# Designing a nanobody against an SCP2 domain

The target was an SCP2 sterol-binding domain-containing protein from an Alphaproteobacteria bacterium. Its site combined a largely nonpolar helical surface with a short strand and neighbouring loops. Every structure here was predicted, and every binding outcome was computed from those structures rather than measured.

Target sequence: MTLDTLIARFQDKLKTHPDFRATVKFDLGADGILLVDSTSRPGKVAAQDGEAQLTLTLAKDLLLGFMAGTKDPNVAYLTGKLKVKGPMGLAMKLNALLED

Starting nanobody: QVQLVESGGGSVQAGGSLRLSCAASGKTDDIQVYGWFRQAPGKEREGVAALVLLVSRTYYADSVKGRFTVSLDNAKNTVYLQMNSLKPEDTALYYCAARDETIVVLDDESKYQYWGQGTQVTVSA

This is the structural model for those sequences.
């Protein structure tokens, strides 16, 4: 599966969370990098590398599971399957977005 | 990049209470876990408590469960260890520690990147 499905799903998430304003990088390993920039509206989601305030490292299927509500970001974080780098205040806001 | 300074140690009679403080300064925004460790004379340093910030989870050594409480004042960047019902066996040098990644292993000091100098707690019979 390409990153196009993740891009589309994340774009929809940004539409329903207009108060989320950040740059976030999802490092999916061999599956590539997803860069989210919602500091301006409309927010941008693209399969590319770049600078970001927050970096999440996880498997692609895990991120799909978060978006589909079949995987719990808190469990993934506590078990080391999701690694987070950057400000914890911003990470908390992203976690709320992912759980919604 | 992170400095940790413990305070609040001292001498107390068995059954008493103390509250330790750990003031964090520097690049504290990235800290994900705070831990408390202790080392009694002639013994290895052991984990006492941990706080995982993102999910607000606390972990305790069996020997202190129900007596010790770890907490964070985020506005002050200060971690506390409230120690109640103290026993002579709690006598030790207490250290605050921190790391900027998750994976909580309560009793694995090699996982912590930043350490304070320690504060002495002495509990007399």
């Amino acid at each position: 599966m390409t990153l196009d499905t993740l891009i589309a799903r994340f774009q929809d998430k940004l539409k329903t969370h207009p108060d989320f304003r950040a740059t976030v990088k999802f490092d999916l390993g061999a599956d590539g990098i997803l860069l989210v920039d919602s500091t301006s509206r409309p927010g941008k989601v693209a399969a590319q590398d770049g600078e970001a305030q927050l970096t999440l490292t996880l498997a692609k299927d895990l991120l799909l599971g978060f978006m589909a509500g079949t995987k719990d970001p808190n469990v993934a974080y506590l078990t080391g399957k999701l690694k987070v780098k950057g400000p914890m205040g911003l990470a908390m806001k992203l976690n709320a977005l992912l759980e919604d | 990049q992170v400095q940790l300074v413990e305070s609040g140690g001292g001498s107390v009679q068995a059954g008493g209470s103390l509250r330790l403080s750990c003031a964090a300064s520097g690049k504290t925004d990235d800290i994900q876990v705070y831990g408390w460790f202790r080392q009694a004379p002639g013994k290895e340093r052991e984990g006492v408590a941990a706080l995982v910030l993102l999910v607000s989870r606390t972990y305790y050594a069996d020997s202190v469960k129900g007596r010790f409480t770890v907490s964070l004042d985020n506005a002050k960047n200060t971690v506390y260890l409230q120690m109640n019902s103290l026993k002579p066996e709690d006598t030790a040098l207490y250290y605050c520690a921190a790391r900027d990644e998750t994976i909580v292993v309560l009793d694995d000091e090699s996982k912590y990147q930043y350490w304070g100098q320690g504060t002495q707690v002495t509990v007399s019979a």

Residues are numbered sequentially along each chain, not by an antibody scheme.

In the starting design, the binder's CDR2 loop laid Val52, Leu54, Val55 and Arg57 against the target's helical residues Asn74, Tyr77, Leu78, Ala91 and Met92. In CDR1, Asp29 formed a backbone-to-backbone hydrogen bond with target Met88, while Gln32 hydrogen-bonded to target Tyr77 and the Val84 backbone. In CDR3, Thr102 and Ile103 met target Tyr77 and Gly80, respectively. All swaps were in the binder, each made on the running best.

## 1. Leucine 53 to glutamate, leucine 54 to isoleucine

Computed binding fell sharply, and the starting design remained the running best. In CDR2, Leu53 had grazed target Met92, while Leu54 had nestled against Tyr77, Ala91 and Met92. The variant could not be placed reliably on the target. A charge beside this greasy patch, or branching nearer the backbone at 54, may have been responsible.

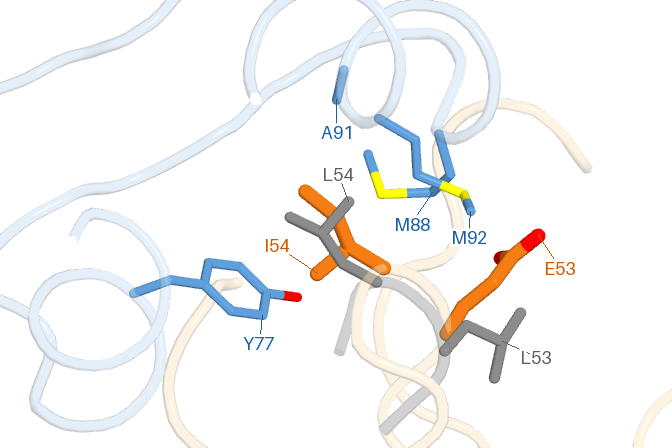
Leucine 53 to glutamate and leucine 54 to isoleucine near target Tyr77, Met88, Ala91 and Met92, with old side chains gray, new ones orange and target residues blue. In every panel, a dashed line is a polar contact in that particular model; only those that persist from model to model count as bonds in the text.

## 2. Aspartate 30 to serine

Computed binding held level, so the swap was dropped. In CDR1, Asp30 had only brushed target Gly86 and Pro87, and serine brushed Gly86 and Met88. Removing the charge apparently mattered little at so loose a contact.

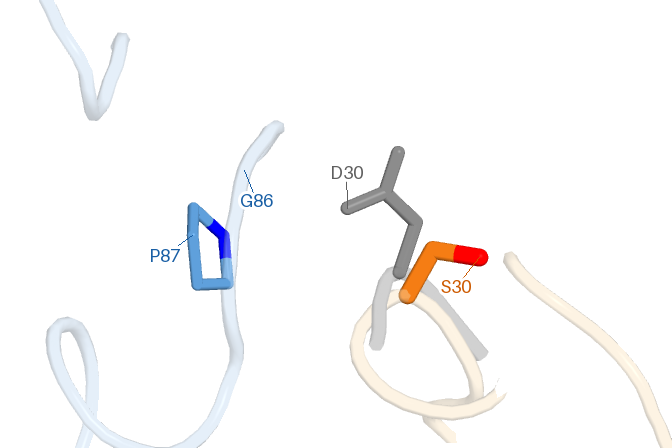
Aspartate 30 to serine beside target Gly86 and Pro87.

## 3. Valine 52 to tryptophan, valine 55 to leucine

This pair sent computed binding far down and was discarded. Val52 had rested against target Tyr77 and Leu78, and Val55 against Asn74 and Leu78. With both enlarged, no dependable binding arrangement emerged. Tryptophan's bulk could have crowded the helix, although the leucine may have contributed.

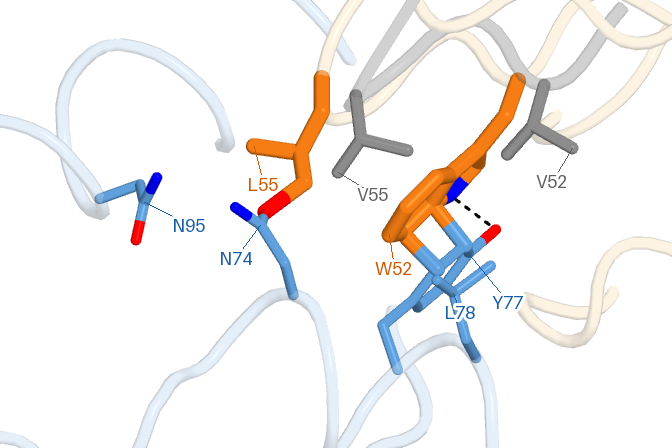
Valine 52 to tryptophan and valine 55 to leucine near target Asn74, Tyr77, Leu78 and Asn95.

## 4. Valine 55 to proline, tyrosine 59 to isoleucine

Computed binding dropped steeply, leaving the running best unchanged. Val55 had covered target Asn74 and Leu78, which Tyr59, also in CDR2, just reached at Leu78. The variant's position on the target was uncertain. Proline restricts the backbone and may have distorted the loop, but its effect could not be separated from the loss of tyrosine.

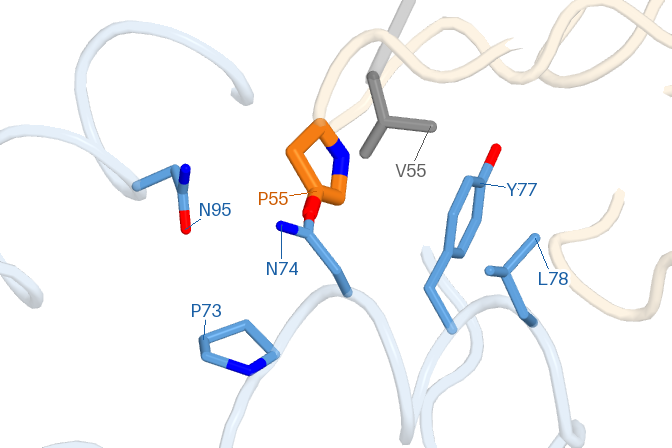
Valine 55 to proline near target Pro73, Asn74, Tyr77, Leu78 and Asn95.

## 5. Leucine 106 to tyrosine

Computed binding rose greatly, and this variant became the running best. Neither side chain at this CDR3 position kept steady contact with the target, so the contacts did not explain the gain. An indirect effect on the loop's shape was one possibility.

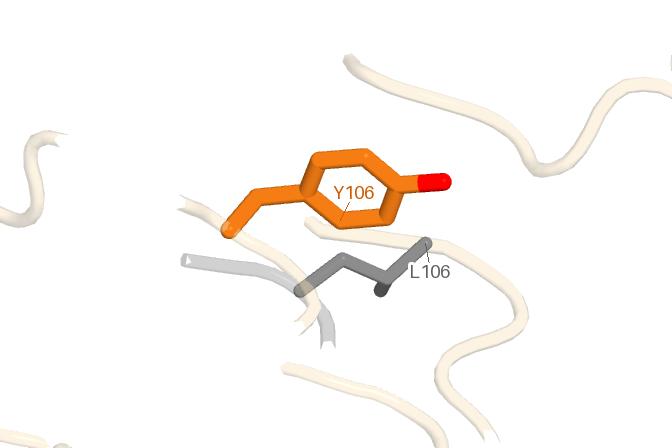
Leucine 106 to tyrosine, with no target residue close enough to draw.

## 6. Aspartate 30 to tyrosine

A large rise in computed binding made this the new running best. Aspartate had skimmed target Gly86, Pro87 and Met88, whereas tyrosine lay firmly against Gly86 and Pro87. Aromatic rings suit proline and the exposed backbone at glycine, which may have helped. Elsewhere, binder Thr102 gained contact with target Lys83 and a hydrogen bond to the Val84 backbone, so the benefit may have been partly indirect.

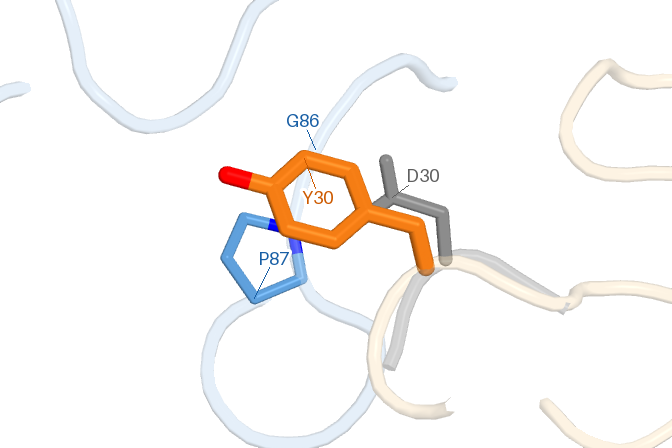
Aspartate 30 to tyrosine beside target Gly86 and Pro87.

## 7. Leucine 53 to valine, arginine 99 to threonine

Computed binding went up, and both swaps joined the running best. Where Leu53 had grazed target Met92, valine settled against Met88, a good nonpolar partner. Binder Val52 also regained its contact with target Tyr77. Position 99, in CDR3, had no lasting target contact before or after. Better packing was a plausible cause, but neither swap was tested alone.

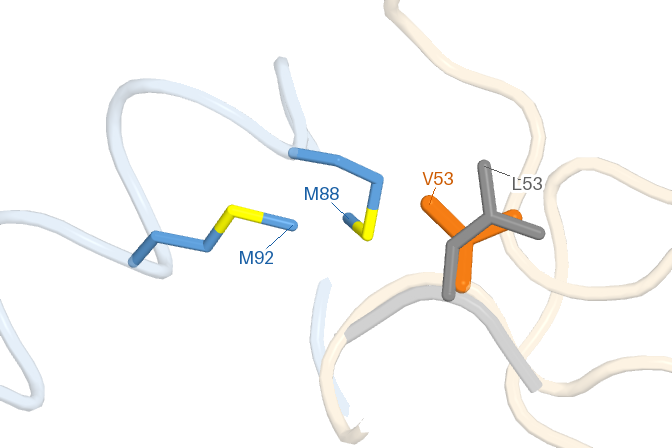
Leucine 53 to valine near target Met88 and Met92.

## 8. Valine 52 to isoleucine

Computed binding was essentially unchanged, and valine stayed. It had sat against target Tyr77, while isoleucine only lightly touched Tyr77 and Leu78. The extra carbon was tolerated but gave no closer fit.

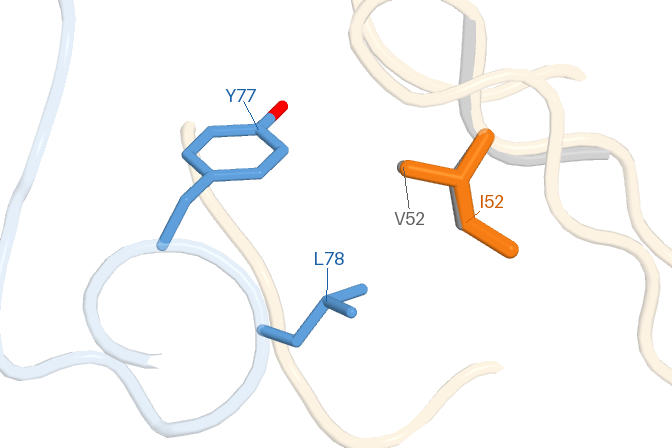
Valine 52 to isoleucine near target Tyr77 and Leu78.

## 9. Aspartate 29 to valine, tyrosine 30 to leucine

The pair left computed binding about the same and was not kept. Val29 preserved the backbone hydrogen bond with target Met88, which needs no particular side chain, and added contact with Pro87. Leu30 covered Gly86 and Pro87 as tyrosine had, suggesting that an aromatic ring was not essential.

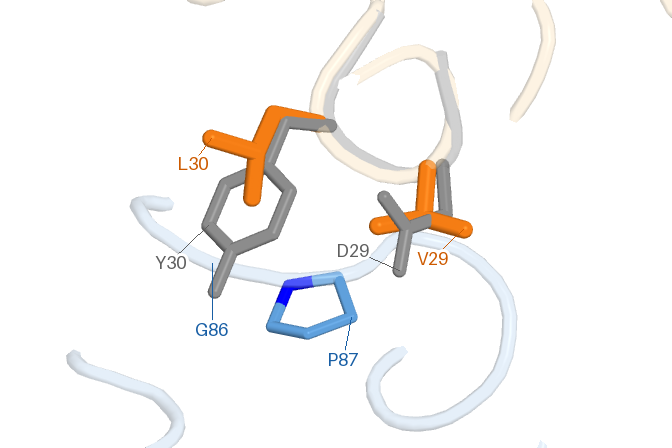
Aspartate 29 to valine and tyrosine 30 to leucine beside target Gly86 and Pro87.

## 10. Tyrosine 30 to methionine, valine 55 to isoleucine

Computed binding stayed level, and the running best stood. Methionine took over tyrosine's contacts with target Gly86 and Pro87, and isoleucine kept valine's with Asn74 and Leu78. These nonpolar replacements seemed to do the same jobs.

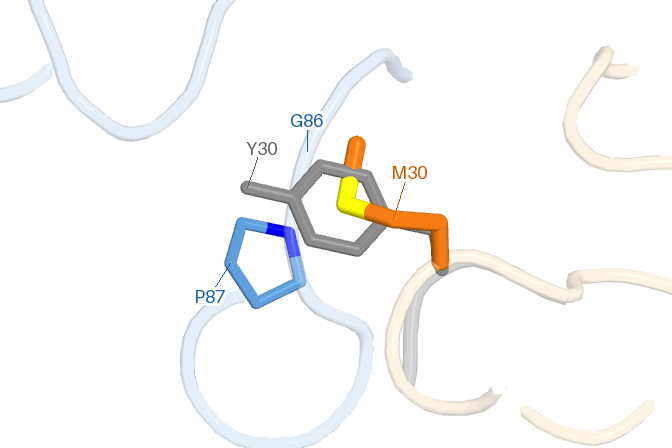
Tyrosine 30 to methionine beside target Gly86 and Pro87.

## 11. Valine 55 to isoleucine, valine 104 to alanine

There was no real shift in computed binding, so neither swap was retained. Ile55 again met target Asn74 and Leu78, and Ala104 in CDR3 reached Thr79 as valine had. Binder Val52 gained contact with target Leu78, and Tyr106 hydrogen-bonded to that residue's backbone. These additions brought no net advantage.

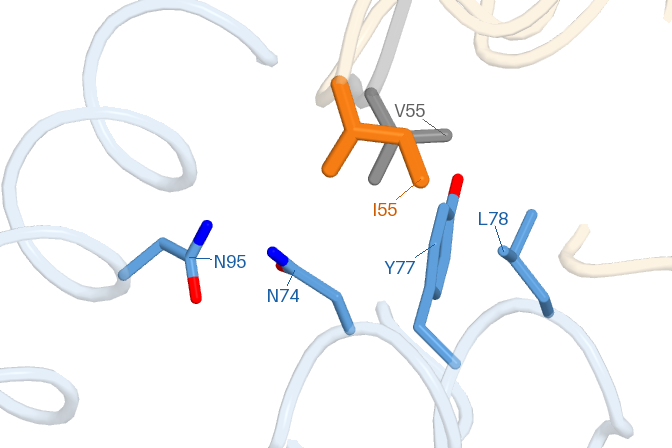
Valine 55 to isoleucine near target Asn74, Tyr77, Leu78 and Asn95.

## 12. Valine 104 to threonine

Computed binding held steady, and the swap was set aside. Threonine resembles valine in shape and kept its contact with target Thr79. That partner is itself partly polar, which may explain why a hydroxyl was accepted.

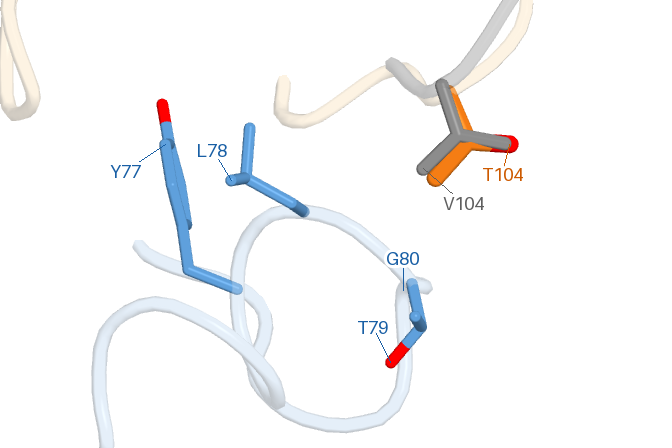
Valine 104 to threonine near target Tyr77, Leu78, Thr79 and Gly80.

## 13. Leucine 54 to phenylalanine, valine 105 to aspartate

This variant matched the running best in computed binding and did not replace it. Phenylalanine kept leucine's contacts with target Tyr77, Ala91 and Met92 and extended to Met88 and Asn95, so the patch appeared to have room for a ring. Position 105, in CDR3, made no consistent target contact in either form. Any offsetting effects between the swaps remained unresolved.

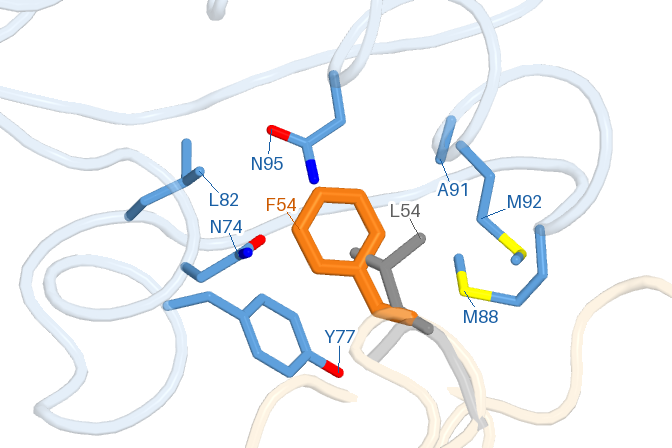
Leucine 54 to phenylalanine among target Asn74, Tyr77, Leu82, Met88, Ala91, Met92 and Asn95.

## 14. Isoleucine 31 to leucine

Computed binding did not move appreciably, and isoleucine remained. Both isomers at this CDR1 position only brushed target Met88, so their different branching probably had little to act on.

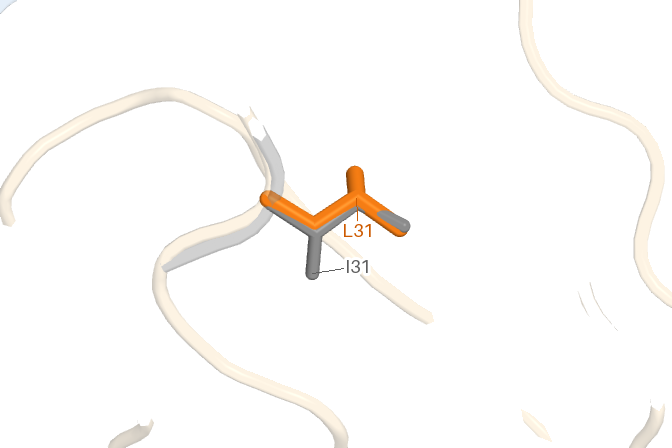
Isoleucine 31 to leucine, with no target residue close enough to draw.

## 15. Tyrosine 30 to serine, isoleucine 31 to valine

Computed binding came out much the same, and the pair was not carried forward. Serine traded tyrosine's close fit on target Gly86 and Pro87 for glancing contact with those residues and Met88. Val31, like isoleucine, grazed Met88. Meanwhile, binder Leu54 gained contact with target Met88, and binder Glu101 formed a salt bridge with target Lys85. These may have compensated, but bulk at 30 was not indispensable in this background.

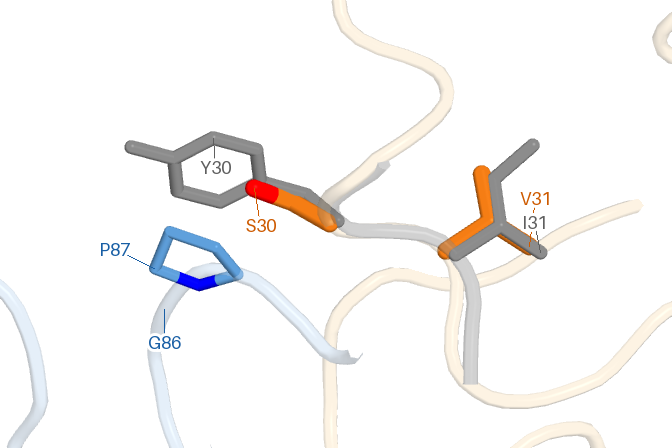
Tyrosine 30 to serine and isoleucine 31 to valine near target Gly86 and Pro87.

## 16. Valine 104 to serine

Computed binding was effectively unaltered, and valine was retained. Serine still met target Thr79, and binder Val52 picked up contact with target Leu78. As with alanine and threonine, the contact at 104 seemed satisfied by a small side chain, polar or not.

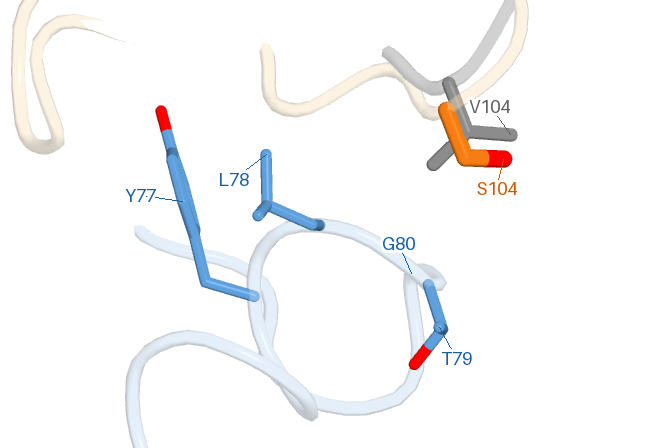
Valine 104 to serine near target Tyr77, Leu78, Thr79 and Gly80.

## The overall best and what the target wanted

Variant 7 was the overall best, with a confidently predicted interface and computed binding far above the start. It carried aspartate 30 to tyrosine, leucine 53 to valine, arginine 99 to threonine and leucine 106 to tyrosine.

Final nanobody: QVQLVESGGGSVQAGGSLRLSCAASGKTDYIQVYGWFRQAPGKEREGVAALVVLVSRTYYADSVKGRFTVSLDNAKNTVYLQMNSLKPEDTALYYCAATDETIVVYDDESKYQYWGQGTQVTVSA

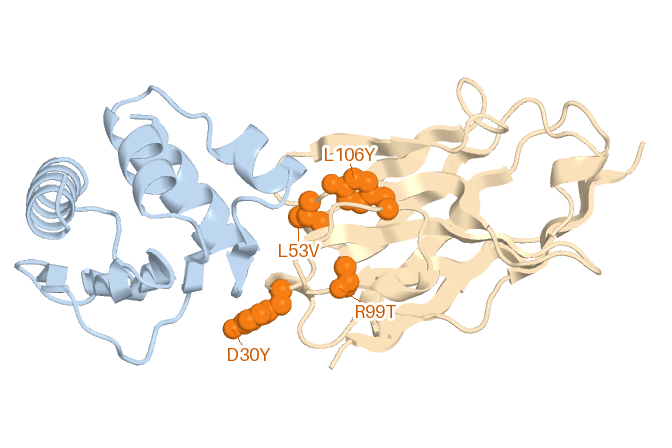
The final complex, with the target pale blue, the binder pale orange and side chains that differ from the start as orange spheres.

The predictions favored a nonpolar CDR2 face over target Tyr77, Leu78, Met88, Ala91 and Met92. This meant compact valine or isoleucine at binder positions 52 and 55, valine at 53, and leucine or phenylalanine at 54, with Arg57 alongside target Leu78. Hydrogen bonds came from the binder's backbone at 29 to target Met88, from Gln32 to Tyr77, and from Gln32 and Thr102 to the Val84 backbone. Gln32, Arg57 and Thr102 were never swapped, so their necessity went untested.

At binder position 30, the predictions preferred tyrosine to aspartate over target Gly86 and Pro87, although leucine, methionine and serine held level in later paired swaps. Position 104 accepted various small side chains against target Thr79. Tyrosine was favored at 106 without an explanation from the contacts.

The predictions argued against CDR2 pairs that added charge at 53 with isoleucine at 54, enlarged 52 to tryptophan with leucine at 55, or put proline at 55 with isoleucine at 59. Because these came in pairs, charge, excess bulk and backbone restriction remained likely hazards rather than isolated causes.